# A nanobody on the helical face of a glutaredoxin

The surface we are looking at is a mostly helical stretch, with an adjoining loop, on a glutaredoxin family protein from Bacillaceae. Our binder is a nanobody, numbered sequentially along its chain rather than by an antibody scheme.

Here is the target: MKEIMFYTRTQCPLCLKAKEALLIVQRDMQVSIKEIDIHSSDQLVERFGLMIPVVEYEGKVLQYGQIDPLKLQNQLK

And here is the starting nanobody: DVQLQASGGGSVQAGGSLRLSCVASQNIGDNVLVGWYRQVPGSQRERVALIANDETLYAGSVEGRFTISRDNAKNSIYLQMNNLKPEDSAVYYCRALESSRYWGQGTQVTVSS

Folding the sequences together gives this model.
């Protein structure tokens, strides 16, 4: 089962929209979602703070900011 | 699977208000994403509002007029709809996407000019 990393923060309306998109993908594909608040680590804030929300798979950022569930499904195939 | 029951719809004149309720069959936790959606016959369902924890997002067409809120003591999510317009007429549904596969029955909102 593929594990998708989902980097978020509080006070982030785009993060809610991104979570909705990931749940849509999960309905059609066997993937797990690991949600990580970037404020849990200074390193994560430095890496992703201006990009949030970020969707990463196997160390590669697939999408950030605006998350498109159909494009994401194709990227994960 | 958590059951979500939408209610509170009705008929109202343009400019009026309605409050929709979404009652969950069991505690669904604050972090679970819950949304209100609406559908006009022949169209796709559209997102109206989302809530998880204390964070909210609104569709642009309803921002400033609709408010989503959560009452954990009652396992309920509400949609307060103010300054209603005929374009808001639709069947409204609530759903927790990670906890329910089914839309269930919605509640009809009809706004007359």

On the target, the loop holds T10 and Q11, and the helical stretch runs from P13 to R27. It mixes nonpolar P13, L16 and L23 with charged K17, K19, E20 and R27. The nanobody meets it with all three CDRs and with framework residues Y37 and R47.

Every structure and outcome here is a computer prediction, with nothing measured. We compare each variant with the parent sequence, the best design up to that point. Mutated positions always belong to the nanobody.

## 1. A52E

We begin in CDR2, where A52 only grazes the target's L16. A52E is predicted to boost binding and becomes the parent sequence. The glutamate rests against L16 and K19 and forms a salt bridge with K19. That pairing probably outweighs the costs: the target's acidic E35 is close, and the nanobody loses N31's backbone hydrogen bond to K19 and E55's packing against L16.

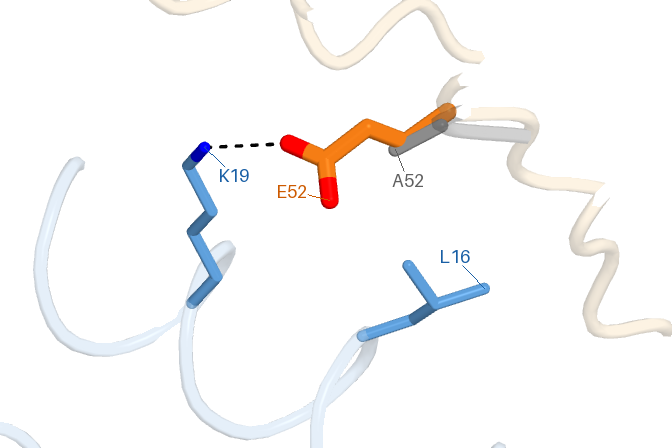
A52E beside the target's L16 and K19, with the old side chain gray, the new one orange and target residues blue. Each close-up shows one of several predicted models, with close polar atoms joined by dashes; some don't hold up in repeat predictions, and the text doesn't count them.

## 2. N31F

In CDR1, N31 now just brushes the target's K19. With N31F, predicted affinity is far lower, and no reliable complex emerges. So slight a contact explains little, though the loop may accommodate a bulky ring poorly.

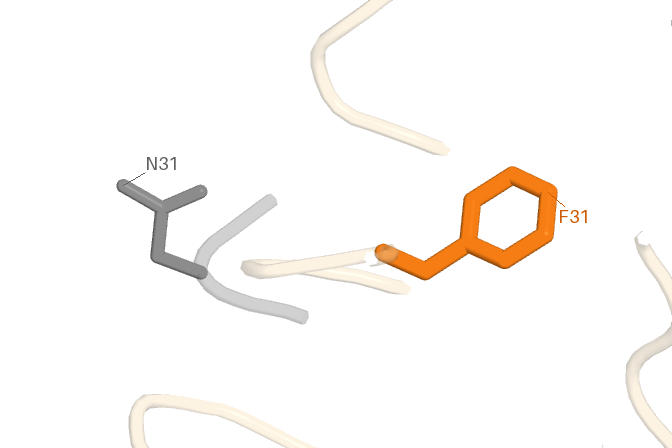
N31F on the parent's pose, with no target residue close enough to draw.

## 3. L57W/R101Q

L57 in CDR2 lies against the target's K17, while R101 in CDR3 hardly reaches R27. L57W/R101Q comes out far behind in the prediction, without a dependable binding position. Tryptophan might be too large, or the arginine might matter, and this pair cannot tell us which.

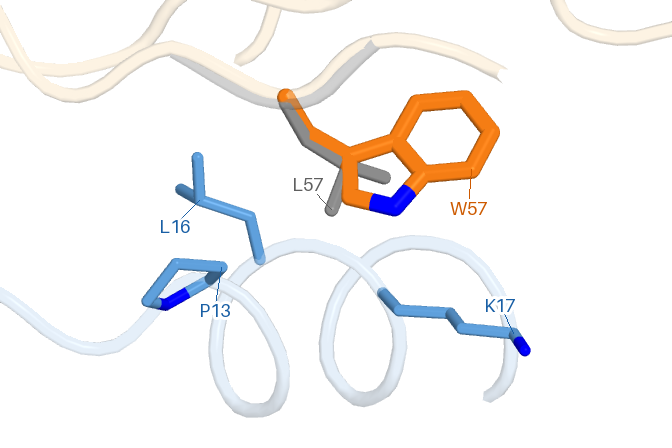
L57W on the parent's pose, near target residues P13, L16 and K17.

## 4. L97K

L97 in CDR3 covers the target's E20 and L23. L97K is predicted to diminish binding sharply, leaving the docking uncertain. Lysine could in principle pair with E20, but it probably makes a poor neighbour for nonpolar L23.

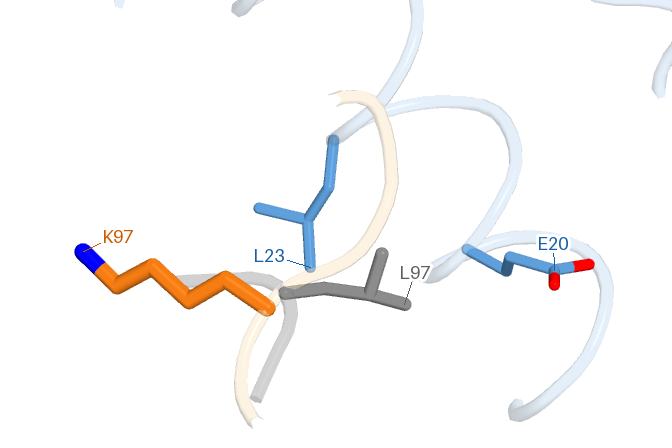
L97K on the parent's pose, beside target residues E20 and L23.

## 5. V32T/E55D

V32 in CDR1 has no lasting target contact. E55 in CDR2 leans on the target's T10 and hydrogen bonds to the backbone of Q11 and C12. V32T/E55D comes out ahead in the prediction, and we carry both mutations forward.

T32 makes no steady contact either. D55 keeps T10 and the Q11 bond, gives up the C12 bond and adds packing against L16. The shorter acid may fit this loop more snugly, although this variant alone cannot divide the credit.

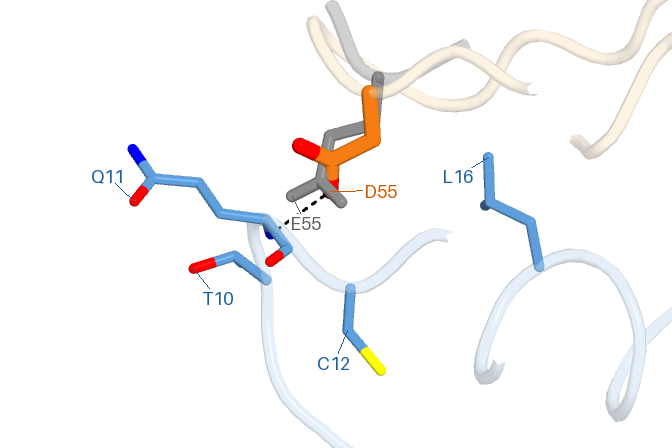
E55D among target residues T10, Q11, C12 and L16.

## 6. L33I/L50Y

Now take two central leucines. L33 in CDR1 touches the target's K19, E20 and L23, and L50 in CDR2 touches L16 and E20. For L33I/L50Y, predicted affinity is much lower, and the complex cannot be placed with confidence. Either the shifted branch of isoleucine or the bulk of tyrosine could upset the fit.

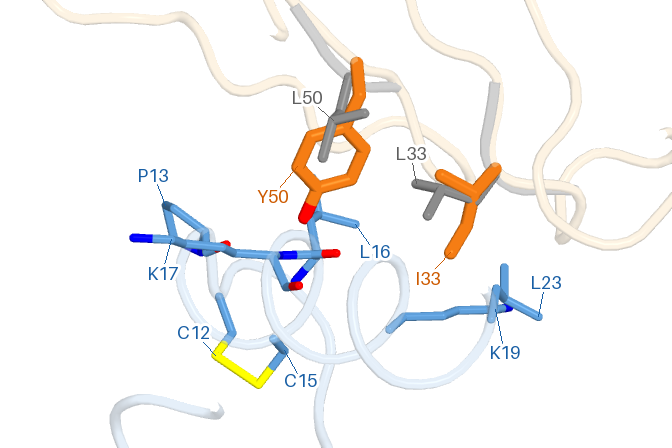
L33I/L50Y on the parent's pose, with target residues including L16, K19 and L23.

## 7. L33F/D55N

L33F/D55N enlarges the leucine over the target's K19, E20 and L23, and neutralizes the aspartate that touches T10 and L16 and bonds to Q11. The variant comes out behind in the prediction. Yet all those contacts survive, with F33 also reaching L16 and N55 also packing against Q11. Crowding or the missing charge could be responsible, but the contacts do not settle it.

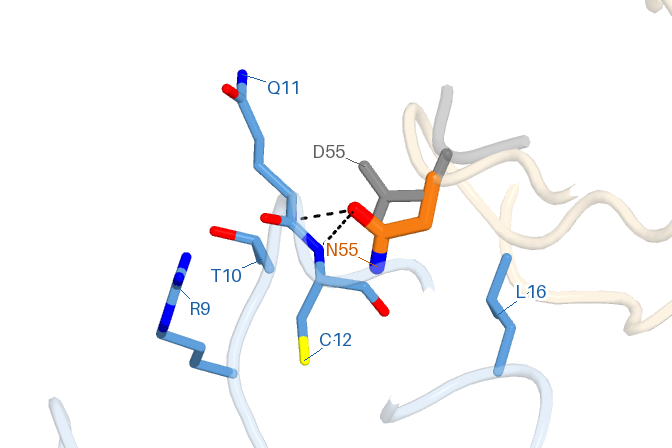
D55N with target residues R9, T10, Q11, C12 and L16.

## 8. D55M

D55M changes only the aspartate that sits against the target's T10 and L16 and bonds to Q11. Predicted affinity is lower. Methionine spreads over T10, Q11, C12 and L16, but the backbone hydrogen bond disappears, as does the nanobody's L57 contact with K17. Extra packing apparently cannot replace a well-placed polar group.

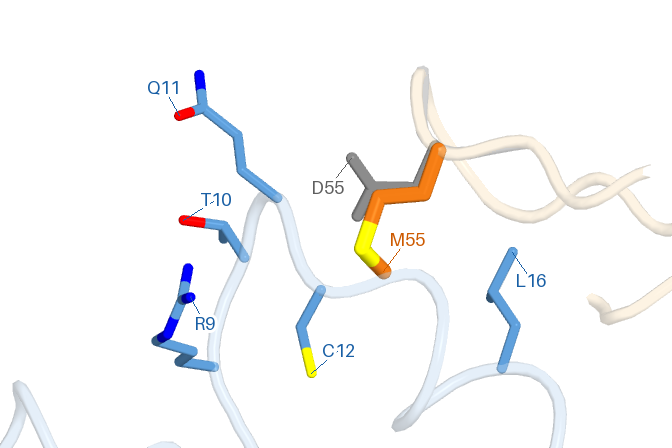
D55M alongside target residues R9, T10, Q11, C12 and L16.

## 9. D55E

D55E restores the original glutamate at that same site by the target's T10, Q11 and L16, while keeping T32. It is predicted to diminish binding. The C12 backbone bond returns, but the nanobody's L57 loses touch with K17, perhaps because the longer acid shifts CDR2. We have now isolated this position, and the comparison supports a real contribution from aspartate to the predicted gain in variant 5.

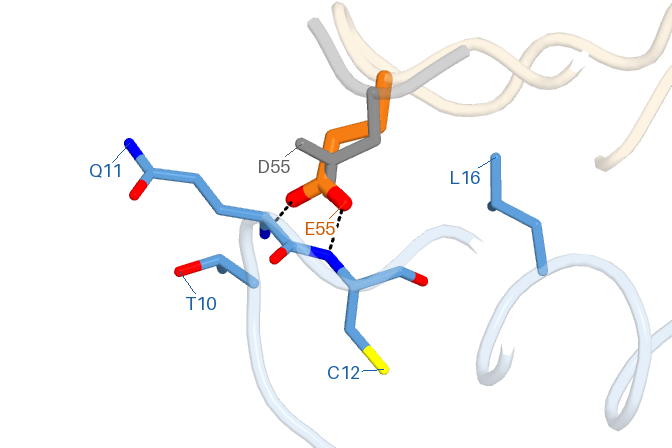
D55E next to target residues T10, Q11, C12 and L16.

## 10. L50V

L50V shortens the leucine resting on the target's L16 and E20. In the prediction it comes out far behind, with no convincing arrangement of the two proteins. Valine probably lacks the reach to fill this space.

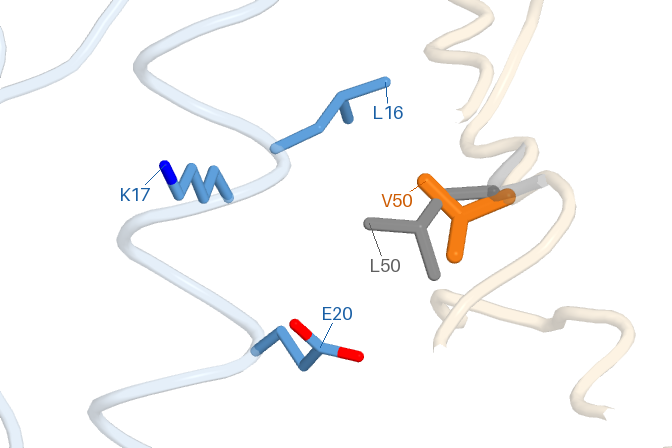
L50V on the parent's pose, facing target residues L16, K17 and E20.

## 11. D55H

D55H puts a ring where aspartate meets the target's T10, L16 and Q11 backbone. Predicted affinity is far lower. Histidine keeps those contacts, hydrogen bond included, and adds packing against Q11, so the contacts do not explain the drop. Taken together, the variants here suggest that both short length and negative charge matter.

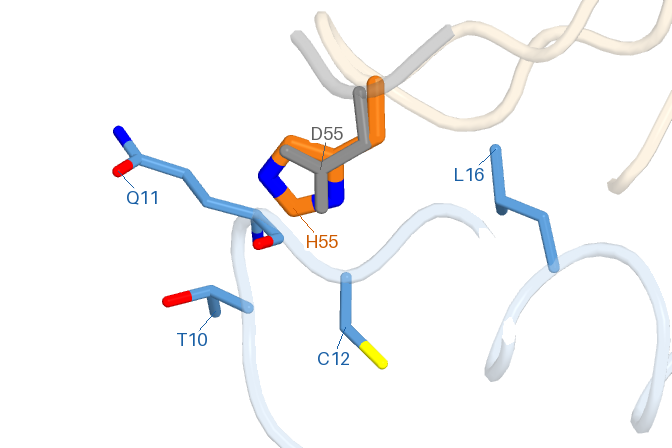
D55H amid target residues T10, Q11, C12 and L16.

## 12. L33Y/L50Y

L33Y/L50Y replaces both leucines that together cover the target's L16, K19, E20 and L23. The pair is predicted to diminish binding severely, and no trustworthy complex forms. The rings may overcrowd the interface. L50Y also appears in variant 6, which makes it a suspect, but we never see it alone.

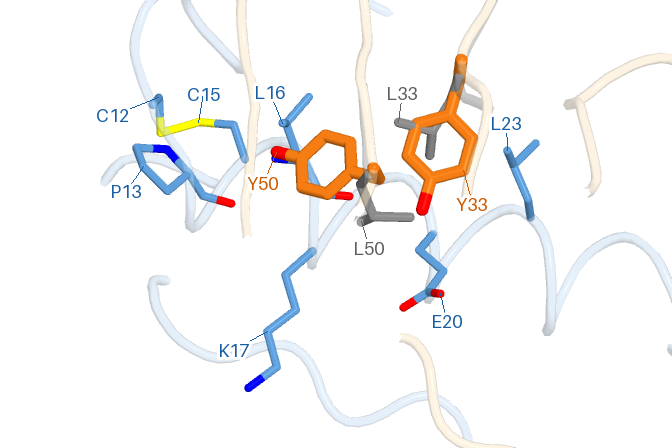
L33Y/L50Y on the parent's pose, with target residues including L16, E20 and L23.

## 13. L50T

L50T brings a small polar side chain to the leucine's place against the target's L16 and E20. Predicted affinity is much lower, and the binding position is unresolved. Threonine is shaped much like valine, so both results point toward a need for leucine's length and nonpolar surface.

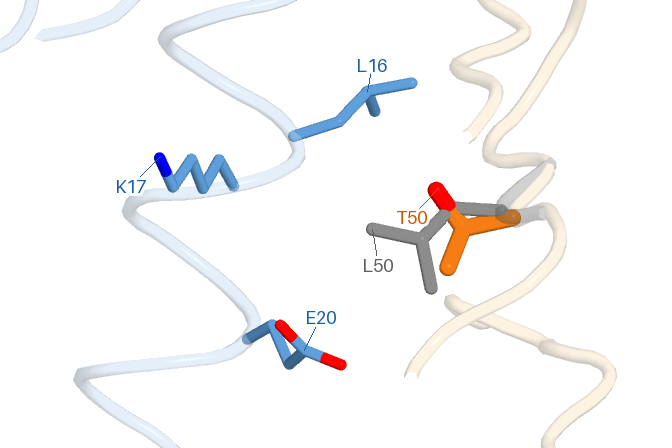
L50T on the parent's pose, opposite target residues L16, K17 and E20.

## 14. E52L/D55E

E52 touches the target's L16 and pairs with K19, near E35, while D55 holds T10, Q11 and L16. E52L/D55E comes out well behind in the prediction, with no credible docking. D55E alone has a milder cost, so removing the K19 salt bridge probably adds to the damage.

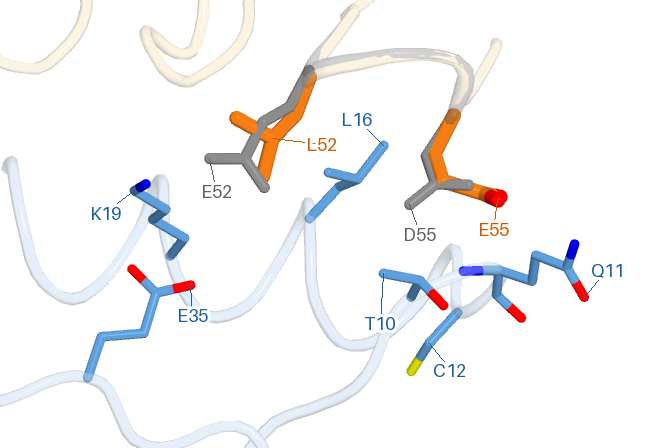
E52L/D55E on the parent's pose, with target residues including Q11, L16, K19 and E35.

## 15. L33G/L97V

L33 lies over the target's K19, E20 and L23, and L97 shares the last two. L33G/L97V is predicted to diminish binding greatly, and the nanobody finds no clear placement. Shrinking both side chains probably uncovers L23, though we cannot separate their effects.

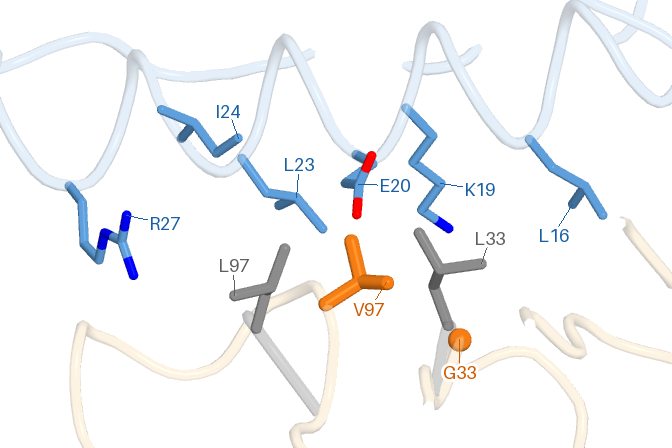
L33G/L97V on the parent's pose, with target residues including K19, E20 and L23.

## 16. N31S

N31S alters the asparagine that skims the target's K19. Predicted affinity is essentially unchanged, and we keep the parent sequence. Serine makes the same glancing contact. This position seems to accept a small polar residue, in contrast to phenylalanine.

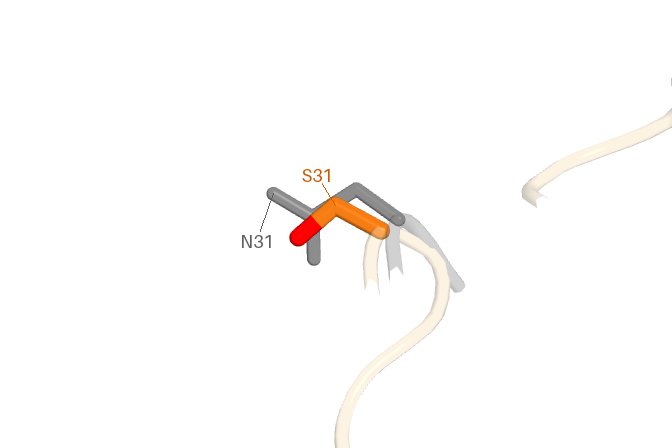
N31S, with no target residue near enough to be shown.

## 17. L57F

L57F changes the CDR2 leucine that rests on the target's K17. It is predicted to boost binding and gives us a new parent sequence. The ring covers P13, L16 and K17, and its flat face plausibly suits the proline, the leucine and the hydrocarbon stem of the lysine.

Other nanobody residues adjust too. L33 reaches L16, L97 lets go of E20, and both L97 and S100 gain backbone hydrogen bonds to the target's R27.

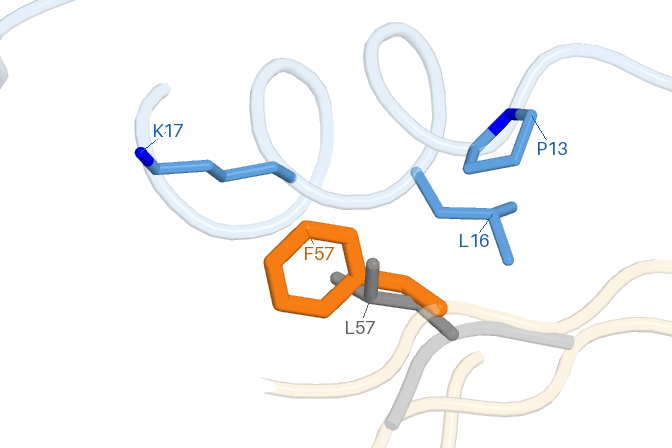
L57F against target residues P13, L16 and K17.

## 18. F57I

F57I swaps the ring over the target's P13, L16 and K17 for a branched side chain. It comes out far behind in the prediction. Isoleucine touches the same residues, while the nanobody's R47 loses its packing against K17 and L97 regains E20. Those shifts hardly account for so large a drop, so side-chain shape may be what counts.

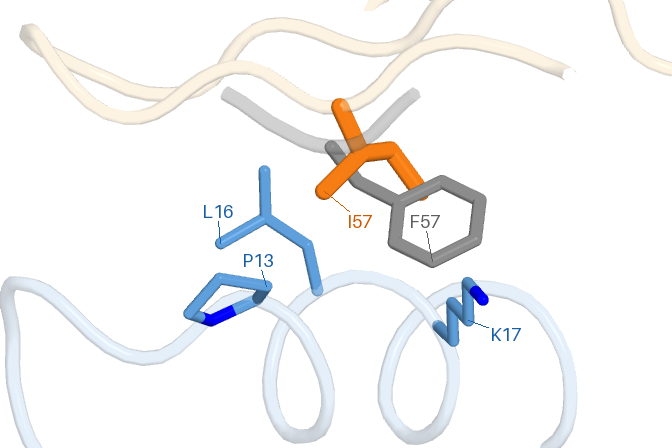
F57I by target residues P13, L16 and K17.

## 19. R101G

R101G removes a CDR3 side chain that scarcely touches the target's R27. Predicted affinity is far lower, with no well-defined complex. The contact offers no explanation, but arginine may support the loop's shape, or glycine may make it too flexible. This also cautions us against blaming tryptophan alone in variant 3.

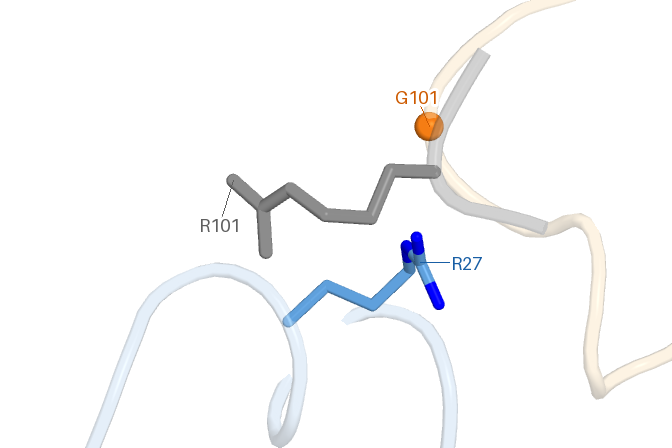
R101G on the parent's pose, near the target's R27.

## What this target asks of a binder

The best design is variant 17, carrying V32T/A52E/E55D/L57F. It comes out far ahead of the start in the prediction, although its modelled interface is only moderately confident.

Its sequence is: DVQLQASGGGSVQAGGSLRLSCVASQNIGDNTLVGWYRQVPGSQRERVALIENDDTFYAGSVEGRFTISRDNAKNSIYLQMNNLKPEDSAVYYCRALESSRYWGQGTQVTVSS

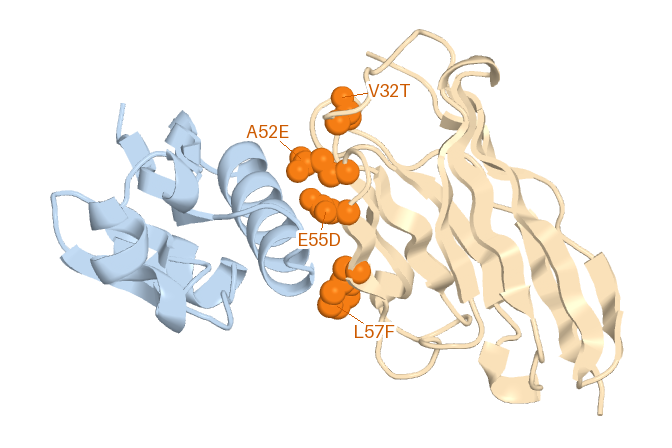
The final complex, with the target pale blue, the nanobody pale orange and side chains that differ from the start as orange spheres.

The predictions favor a nonpolar centre with carefully placed acids beside it. Leucines at nanobody positions 33, 50 and 97 cover the target's L16, E20 and L23, and phenylalanine at 57 covers P13, L16 and K17. Glutamate at 52 pairs with K19, and aspartate at 55 bonds to the Q11 backbone. Framework Y37 and R47 give the target's E20 a hydrogen bond and a salt bridge, though no variant tests them.

The predictions argue against shortening L50, putting lysine at 97, isoleucine at 57 or phenylalanine at 31, and replacing R101 with glycine. They also disfavor longer or uncharged replacements for D55, even those that touch more of the target. Above all, they favor side chains whose length and shape fit this surface.